The starting design is a 92-residue helical minibinder that rests its fourth and fifth helices against a mostly helical surface of its target, the DNA-directed RNA polymerase subunit Rpo4 from Ferroplasmaceae. All structures and binding outcomes here come from a prediction model, and none from an experiment.

Target: MKITYKTNNEVFNMLSNVEERTPSENDTLAYVEKFLKYDKDADLKQIYNDISKVHKLPREAIVKIIDIKPSSTEELMAILNSYNVAADNKVLDSILDILRVL

Starting design: QSLKELFKEAKKKADKETKEALDDIEEIVESLGNEEVTKYVKQIIAMIPDGGKSALIALKAALLNNVNPKILIIELKQFVKALEEEIANDSS

A model of the two together, with the target as the first chain:
């Protein structure tokens, strides 16, 4: 069974369209709204696919990279290390370049 | 200033919902036992202005969504930077 994690942008768009949100959904909306790093209509599916082609990563790691939008190799390494993923500087720079397009 | 003292002071002027959020945040931070997480949380609490309930909810959610301290520290640093920009913009 494949589990697809949702980005903050996906969660924002889903919850924004709910007419009567539960308290839990309101808390989630407040969080994702505060931490959005991209325009609401940004095409994050292409960014997801581009990152997945650069390096072998768990799906949850790619989503976290997108949501955090690291700006340095140190920040990206911290994320990768938390998922037990090793990457050389070329991989790190490639991923950062993909994120900078947005 | 210790985590307990900072949160005690923050709760003195807080409404019920804000006190509950602060209690929850304090409990999570203590259970993580991470010195760097604790440092940034203390900094954030000191920077949140009156009526910062939405910011406290966002902080609590970040703590709950990022149980890995290395990832959490990145988000907390970004949170501090965002608050610093808000404070700088309010001076204009």
């Amino acid at each position: 069974m494949k589990i697809t994690y949702k980005t903050n942008n996906e969660v924002f768009n889903m919850l924004s369209n709910v007419e009567e949100r539960t308290p839990s959904e309101n808390d989630t909306l407040a969080y994702v709204e505060k931490f959005l790093k991209y325009d609401k209509d940004a095409d994050l599916k292409q960014i997801y696919n581009d990152i997945s082609k650069v390096h072998k990563l768990p799906r949850e790691a790619i989503v976290k990279i997108i949501d955090i939008k690291p700006s340095s190799t140190e920040e990206l390494m911290a994320i990768l290390n938390s998922y037990n993923v090793a990457a050389d500087n070329k991989v790190l720079d490639s991923i950062l370049d993909i994120l900078r397009v947005l | 200033q210790s985590l307990k003292e900072l949160f005690k002071e923050a709760k003195k002027k807080a409404d019920k919902e804000t006190k509950e959020a602060l209690d929850d945040i304090e409990e999570i931070v203590e259970s993580l036992g991470n010195e760097e997480v604790t440092k940034y949380v203390k900094q954030i609490i000191a920077m949140i202005p009156d009526g910062g309930k939405s910011a406290l909810i966002a902080l609590k959610a970040a703590l709950l969504n990022n149980v890995n301290p290395k990832i959490l520290i990145i988000e907390l640093k970004q949170f501090v930077k965002a608050l610093e920009e808000e404070i700088a913009n309010d001076s204009s």

Along binder helix 4, Ile57, Ala58, Ala61 and Ala62 meet target Asp27, Lys34, Tyr31 and Phe35, respectively. In the following loop, Asn66 hydrogen-bonds to target Lys64. Helix 5 adds nonpolar contacts through Ile71, Ile74 and Phe79, hydrogen bonds through Glu75 and Gln78, and a salt bridge from Glu86 to target Lys34. Every substitution is in the binder. Each variant is made from and compared with the template, meaning the best design so far.

Problem: Binder Ala61 lies against target Tyr31, Asn65 grazes target Tyr31 and Lys64, and binder Glu75 hydrogen-bonds to Tyr31 while touching target Ile68. What does A61L/N65D/E75H do?

Solution: Predicted binding is weaker, and the model finds no reliable placement for the variant. Histidine may fail to reproduce the glutamate's bond to the tyrosine, though any of the three substitutions could be responsible.

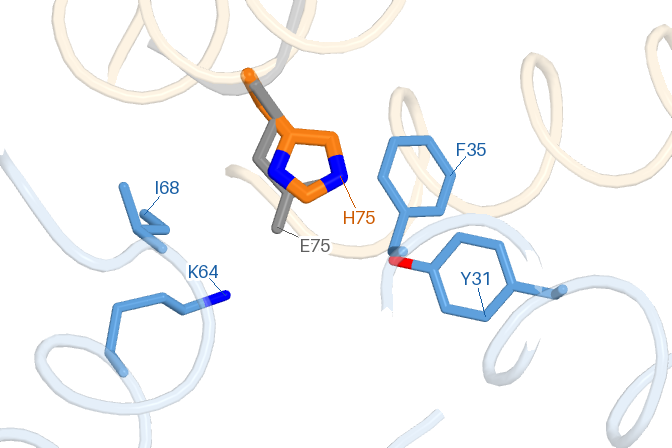
E75H near target Tyr31, Phe35, Lys64 and Ile68, with the old side chain gray, the new one orange and target residues blue. Here and below, any dashes link polar atoms that lie close in one sampled model; the text counts only contacts that most of the models share.

Problem: Binder Glu35 and Ile48 have no lasting contact with the target, while Ile74 leans on target Glu75. How does E35P/I48T/I74T fare?

Solution: Computed binding goes down, and the pose is uncertain. Threonine offers less nonpolar surface at position 74, but the other substitutions could also matter by altering the binder's own fold.

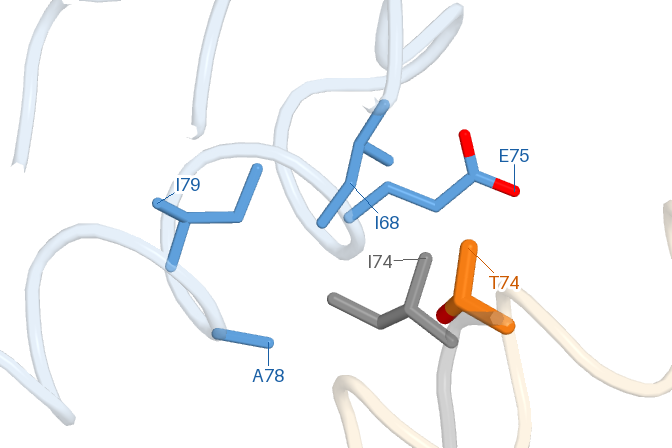
I74T beside target Ile68, Glu75, Ala78 and Ile79.

Problem: Binder Asn68 touches target Ser82, Ile74 touches target Glu75, and Gln78 hydrogen-bonds to target Lys37 and the backbone of target Ile68. What follows from N68L/I74M/Q78D?

Solution: By the model, this variant is less likely to bind, and it has no settled pose. Aspartate is shorter than glutamine and lacks its amide donor, so it plausibly cannot bridge the same partners.

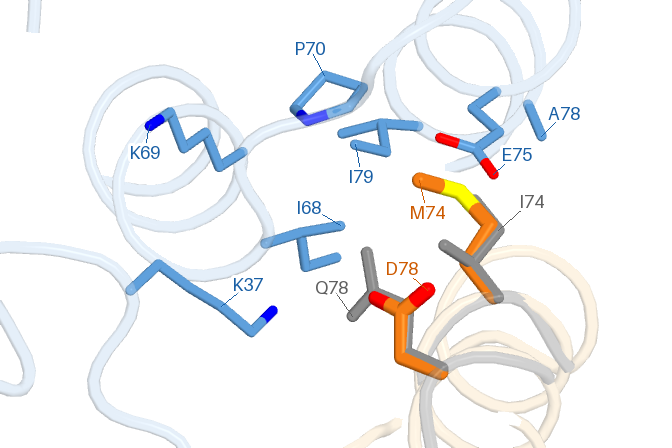
Q78D and I74M overlaid on the template's pose, near target Lys37, Ile68 and Glu75.

Problem: Ala61, on binder helix 4, presents a methyl group to target Tyr31. What happens with A61Q alone?

Solution: Predicted affinity is far higher, and the variant becomes the template. Gln61 keeps the contact with Tyr31 and also reaches target Asp27. The longer side chain probably covers surface that alanine leaves open, with a neutral, polar tip that is comfortable beside an acid.

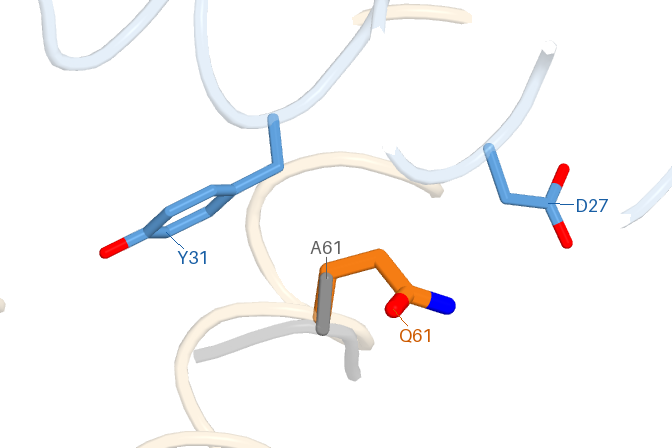
A61Q with target Asp27 and Tyr31.

Problem: Binder Asn65 only brushes target Tyr31, and binder Ala82 and Ser92 make no steady contact. What is the effect of N65L/A82S/S92Q?

Solution: Computed binding goes up, and all three substitutions are carried forward. Leu65 rests against Tyr31, and binder Ser82, on helix 5, hydrogen-bonds to target Lys34. Gln92, at the binder's end, stays unengaged. Both the nonpolar cover for the ring and the new bond are plausible contributors, and this variant cannot separate them.

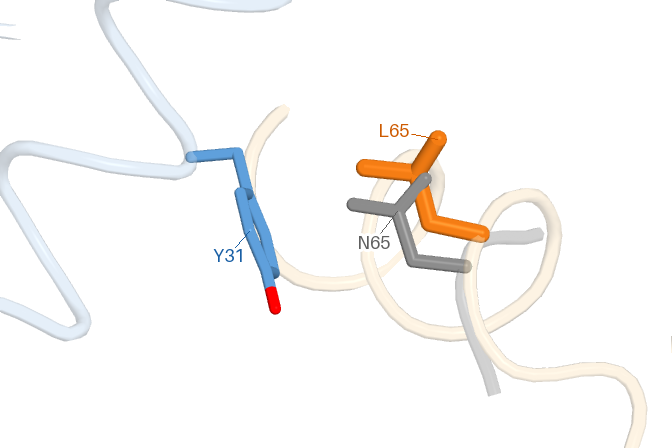
N65L next to target Tyr31.

Problem: Binder Ala58 touches target Lys34, binder Ser82 hydrogen-bonds to the same lysine, and Gln61 spans target Asp27 and Tyr31. How does A58E/Q61M/S82E compare?

Solution: It is far inferior by the score, with no dependable pose. Acids near a lysine might seem attractive, but glutamate may be too large for the space at position 58. The accompanying substitutions leave the cause open.

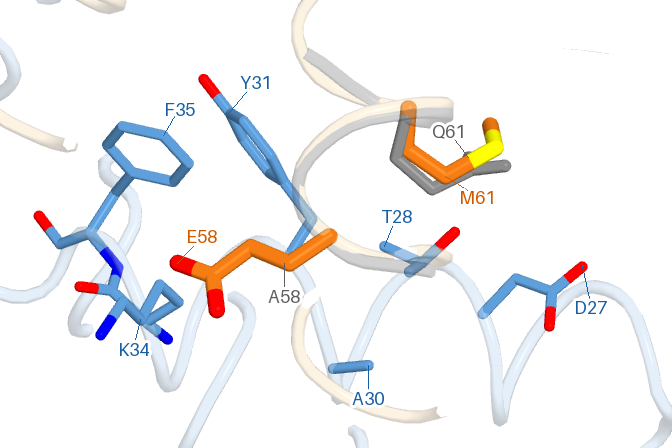
Q61M and A58E laid onto the template's pose, near target Asp27, Tyr31 and Lys34.

Problem: On binder helix 5, Ile74 meets target Glu75, Gln78 bonds to target Lys37 and Ile68, and Phe79 lies against target Lys34 and Phe35. What does I74T/Q78E/F79L do?

Solution: Predicted binding is much weaker, and the model cannot place the binder with confidence. Glutamate keeps glutamine's length but loses its hydrogen-bond donor, while threonine and leucine shrink the nonpolar contacts. These losses may add up.

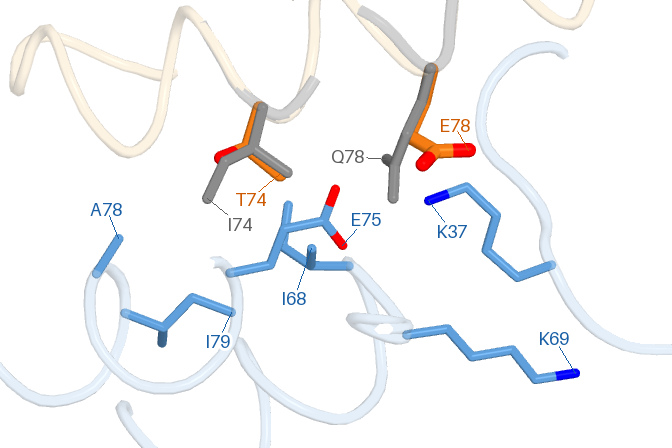
Q78E and I74T on the template's pose, with target Lys37, Ile68 and Glu75.

Problem: Binder Glu5 has no regular target partner, Ile57 touches target Asp27 and Ala30, and Gln61 touches target Asp27 and Tyr31. What comes of E5D/I57V/Q61M?

Solution: Predicted affinity is lower. Val57 and Met61 keep the same partners, so the contacts alone do not explain the drop. Valine's smaller size or the loss of the polar amide at position 61 may make the fit poorer.

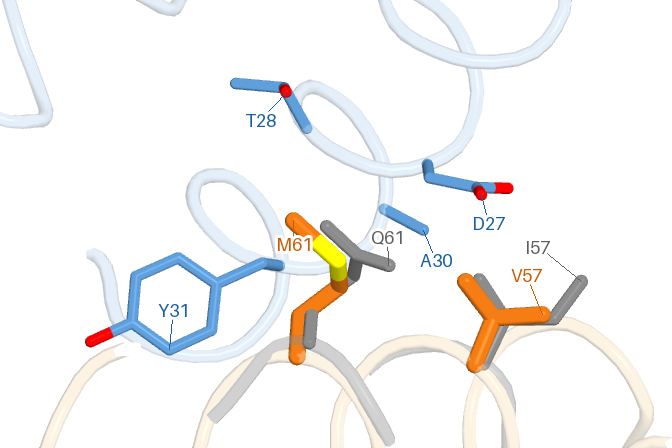
Q61M and I57V beside target Asp27, Thr28, Ala30 and Tyr31.

Problem: Binder Gln61 covers target Asp27 and Tyr31, Ala62 sits against target Tyr31 and Phe35, and Gln78 bonds to target Lys37 and Ile68. How does Q61K/A62H/Q78F fare?

Solution: Computed binding goes down sharply, and no clear pose emerges. A phenylalanine side chain cannot make the hydrogen bonds of Gln78, and histidine may crowd the target's aromatic rings. Any attraction between Lys61 and target Asp27 appears not to compensate.

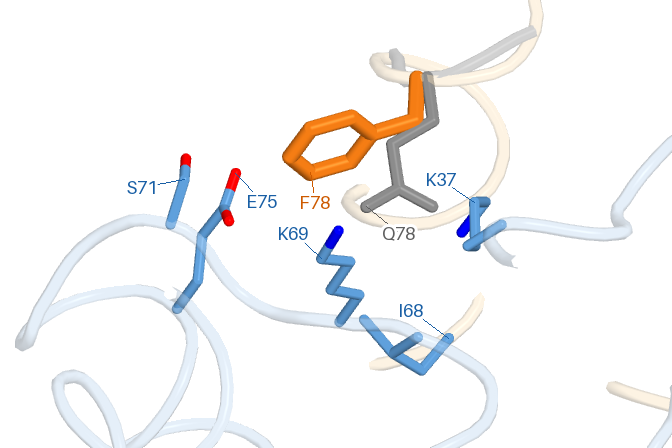
Q78F overlaid on the template's pose, near target Lys37, Ile68 and Lys69.

Problem: Leu6, in binder helix 1, makes no persistent contact with the target. What does L6K change?

Solution: Predicted binding is about the same, and the template keeps its leucine. Lys6 finds no target partner either, which probably explains why the added charge matters so little.

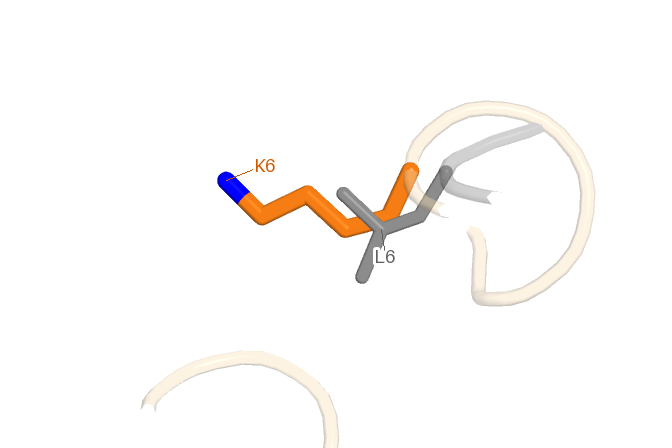
L6K, with no target residue near enough to draw.

Problem: Binder Leu65 rests on target Tyr31, while Glu35 in helix 3 and Val67 in a loop lack steady target contacts. What happens with E35P/L65Y/V67G?

Solution: The variant is superior by the score and becomes the template. Tyr65 still lies against Tyr31 and adds a hydrogen bond to target Thr28. A ring tipped with a hydroxyl seems well suited to this pair of neighbors. Pro35 and Gly67 gain no contacts, although they could contribute through the shape of the binder's backbone.

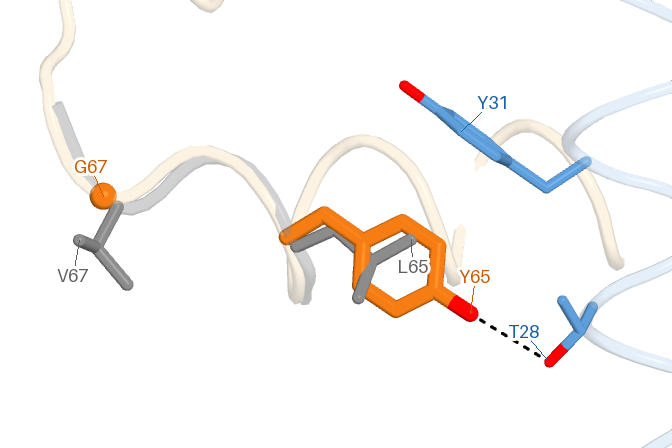
L65Y and V67G with target Thr28 and Tyr31.

Problem: Leu32, in binder helix 2, does not consistently touch the target. How does L32I compare?

Solution: Predicted affinity is essentially unchanged, and the substitution is not kept. Ile32 also stays out of the interface, and the fold presumably accepts either nonpolar side chain.

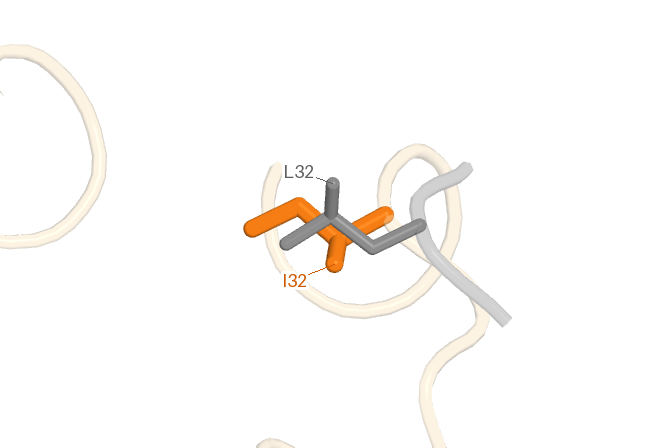
L32I, with no target residue within drawing range.

Problem: Ala58, on binder helix 4, sits against target Lys34. What does A58L do by itself?

Solution: By the model, the variant is far less likely to bind, and its pose becomes unreliable. Here the loss traces to one position. The helix probably approaches the target too closely to admit leucine, a reading that also fits the earlier variant containing A58E.

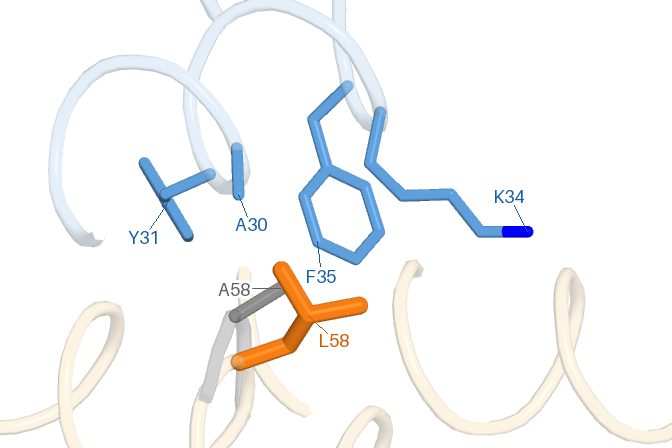
A58L among target Ala30, Tyr31, Lys34 and Phe35.

Problem: Binder Gly52 has no stable target contact, Tyr65 engages target Thr28 and Tyr31, and Ile74 meets target Glu75. What follows from G52N/Y65N/I74T?

Solution: Predicted binding is much weaker. Asn65 loses the bond to Thr28 and only skims target Tyr31 and Lys64. Thr74 retains its partner and Asn52 has none, so the missing ring is the most visible explanation, though it is not tested alone.

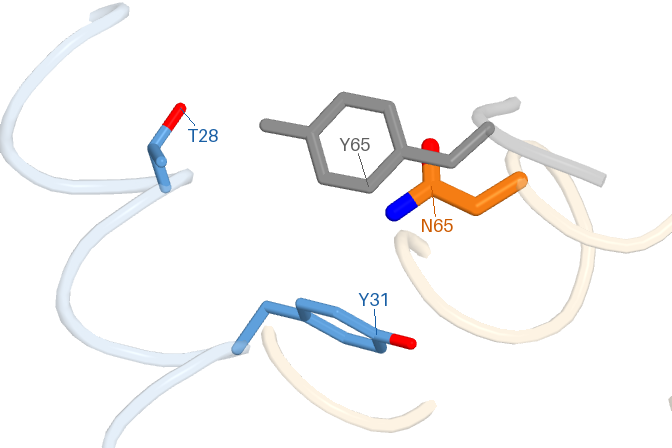
Y65N beside target Thr28 and Tyr31.

Problem: Binder Ser54 grazes target Ala30, Tyr65 bonds to target Thr28 while covering Tyr31, and binder Ile87 has no regular partner. What is the effect of S54D/Y65L/I87V?

Solution: Computed binding goes down. Leu65 keeps the Tyr31 contact but has no hydroxyl for Thr28, and elsewhere binder Ile71 loses touch with target Ala78. Contacts at positions 54 and 87 stay as they are. The result is consistent with a preference for tyrosine over leucine at position 65.

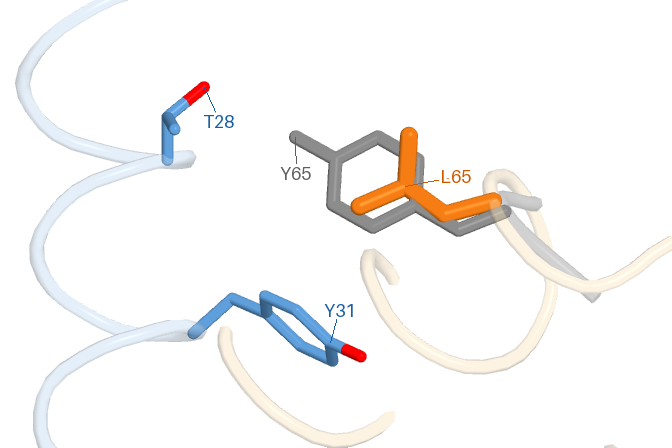
Y65L near target Thr28 and Tyr31.

Problem: Binder Ala62 touches target Tyr31 and Phe35, Asn66 hydrogen-bonds to target Lys64, and Gln78 bonds to target Lys37 and Ile68. How does A62I/N66R/Q78D fare?

Solution: Predicted affinity is far lower, with no trustworthy pose. Each substitution has a possible cost: isoleucine adds bulk against the rings, arginine brings positive charge toward a lysine, and aspartate may fall short of glutamine's partners.

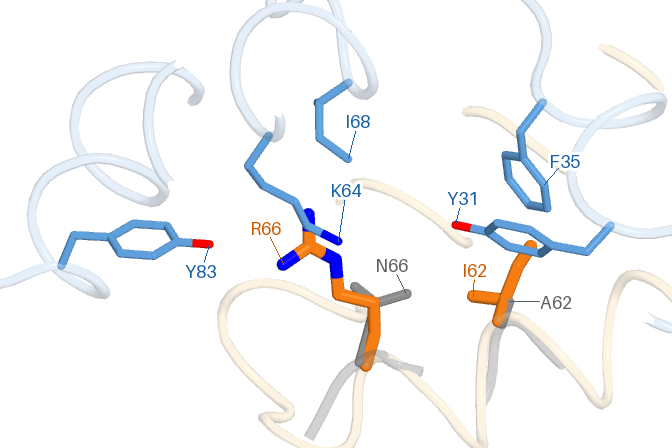
N66R and A62I laid onto the template's pose, near target Tyr31, Phe35 and Lys64.

Problem: Binder Tyr65 engages target Thr28 and Tyr31, and Ile74 touches target Glu75. The binder's own Glu75 hydrogen-bonds to target Tyr31 and lies against target Phe35 and Ile68. What does Y65D/I74Q/E75T do?

Solution: The variant is far inferior by the score, and its placement is uncertain. Aspartate lacks tyrosine's ring and threonine lacks glutamate's reach, so target Tyr31 probably loses support from both binder helices at once.

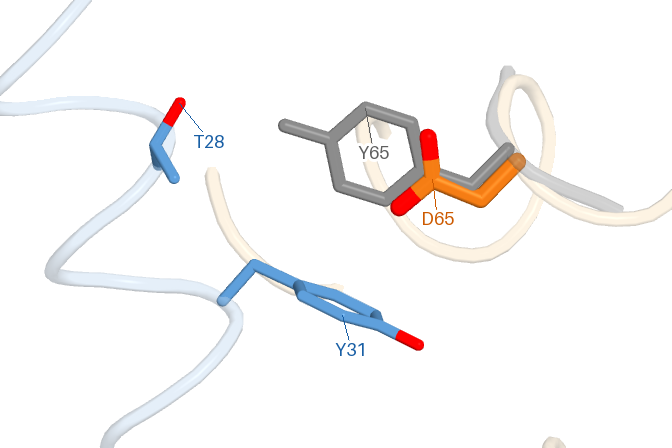
Y65D on the template's pose, with target Thr28 and Tyr31.

The best design overall carries E35P/A61Q/N65Y/V67G/A82S/S92Q relative to the start. Its predicted binding is far stronger than the starting design's, and its interface is modelled with confidence.

Final design: QSLKELFKEAKKKADKETKEALDDIEEIVESLGNPEVTKYVKQIIAMIPDGGKSALIALKQALLYNGNPKILIIELKQFVKSLEEEIANDSQ

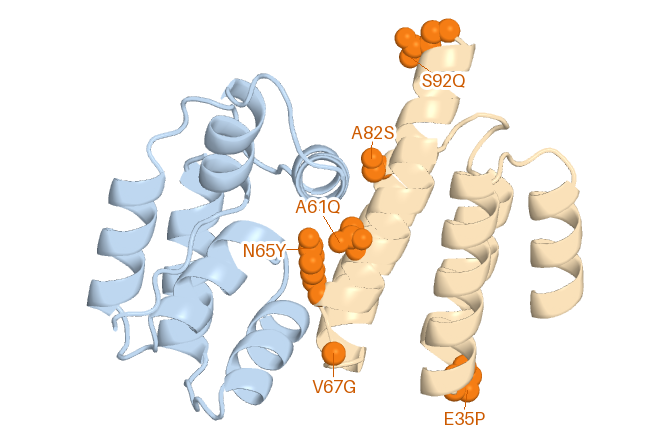
The final complex, with the target pale blue, the binder pale orange and side chains that differ from the start as orange spheres.

The predictions favor a binder whose helix 4 closely covers target Tyr31 and its neighbors. Glutamine at position 61, reaching both Tyr31 and target Asp27, gives the clearest gain. Position 65 does best with tyrosine, which meets the ring and bonds to target Thr28, while designs with leucine, asparagine or aspartate fare less well. Position 58 favors a small alanine against target Lys34. Position 62 probably favors alanine too, though it changes only alongside other positions.

On helix 5, the favored design keeps nonpolar Ile71, Ile74 and Phe79 among polar side chains with specific partners: binder Glu75 for target Tyr31, binder Gln78 for target Lys37 and the Ile68 backbone, and binder Ser82 and Glu86 for target Lys34. Their support comes from modelled contacts and combined substitutions, so their individual worth is less certain. The predictions argue against adding bulk at positions 58 and 62, removing the ring at 65, or giving up the hydrogen-bonding side chains at 75 and 78, even for an acid placed near a target lysine.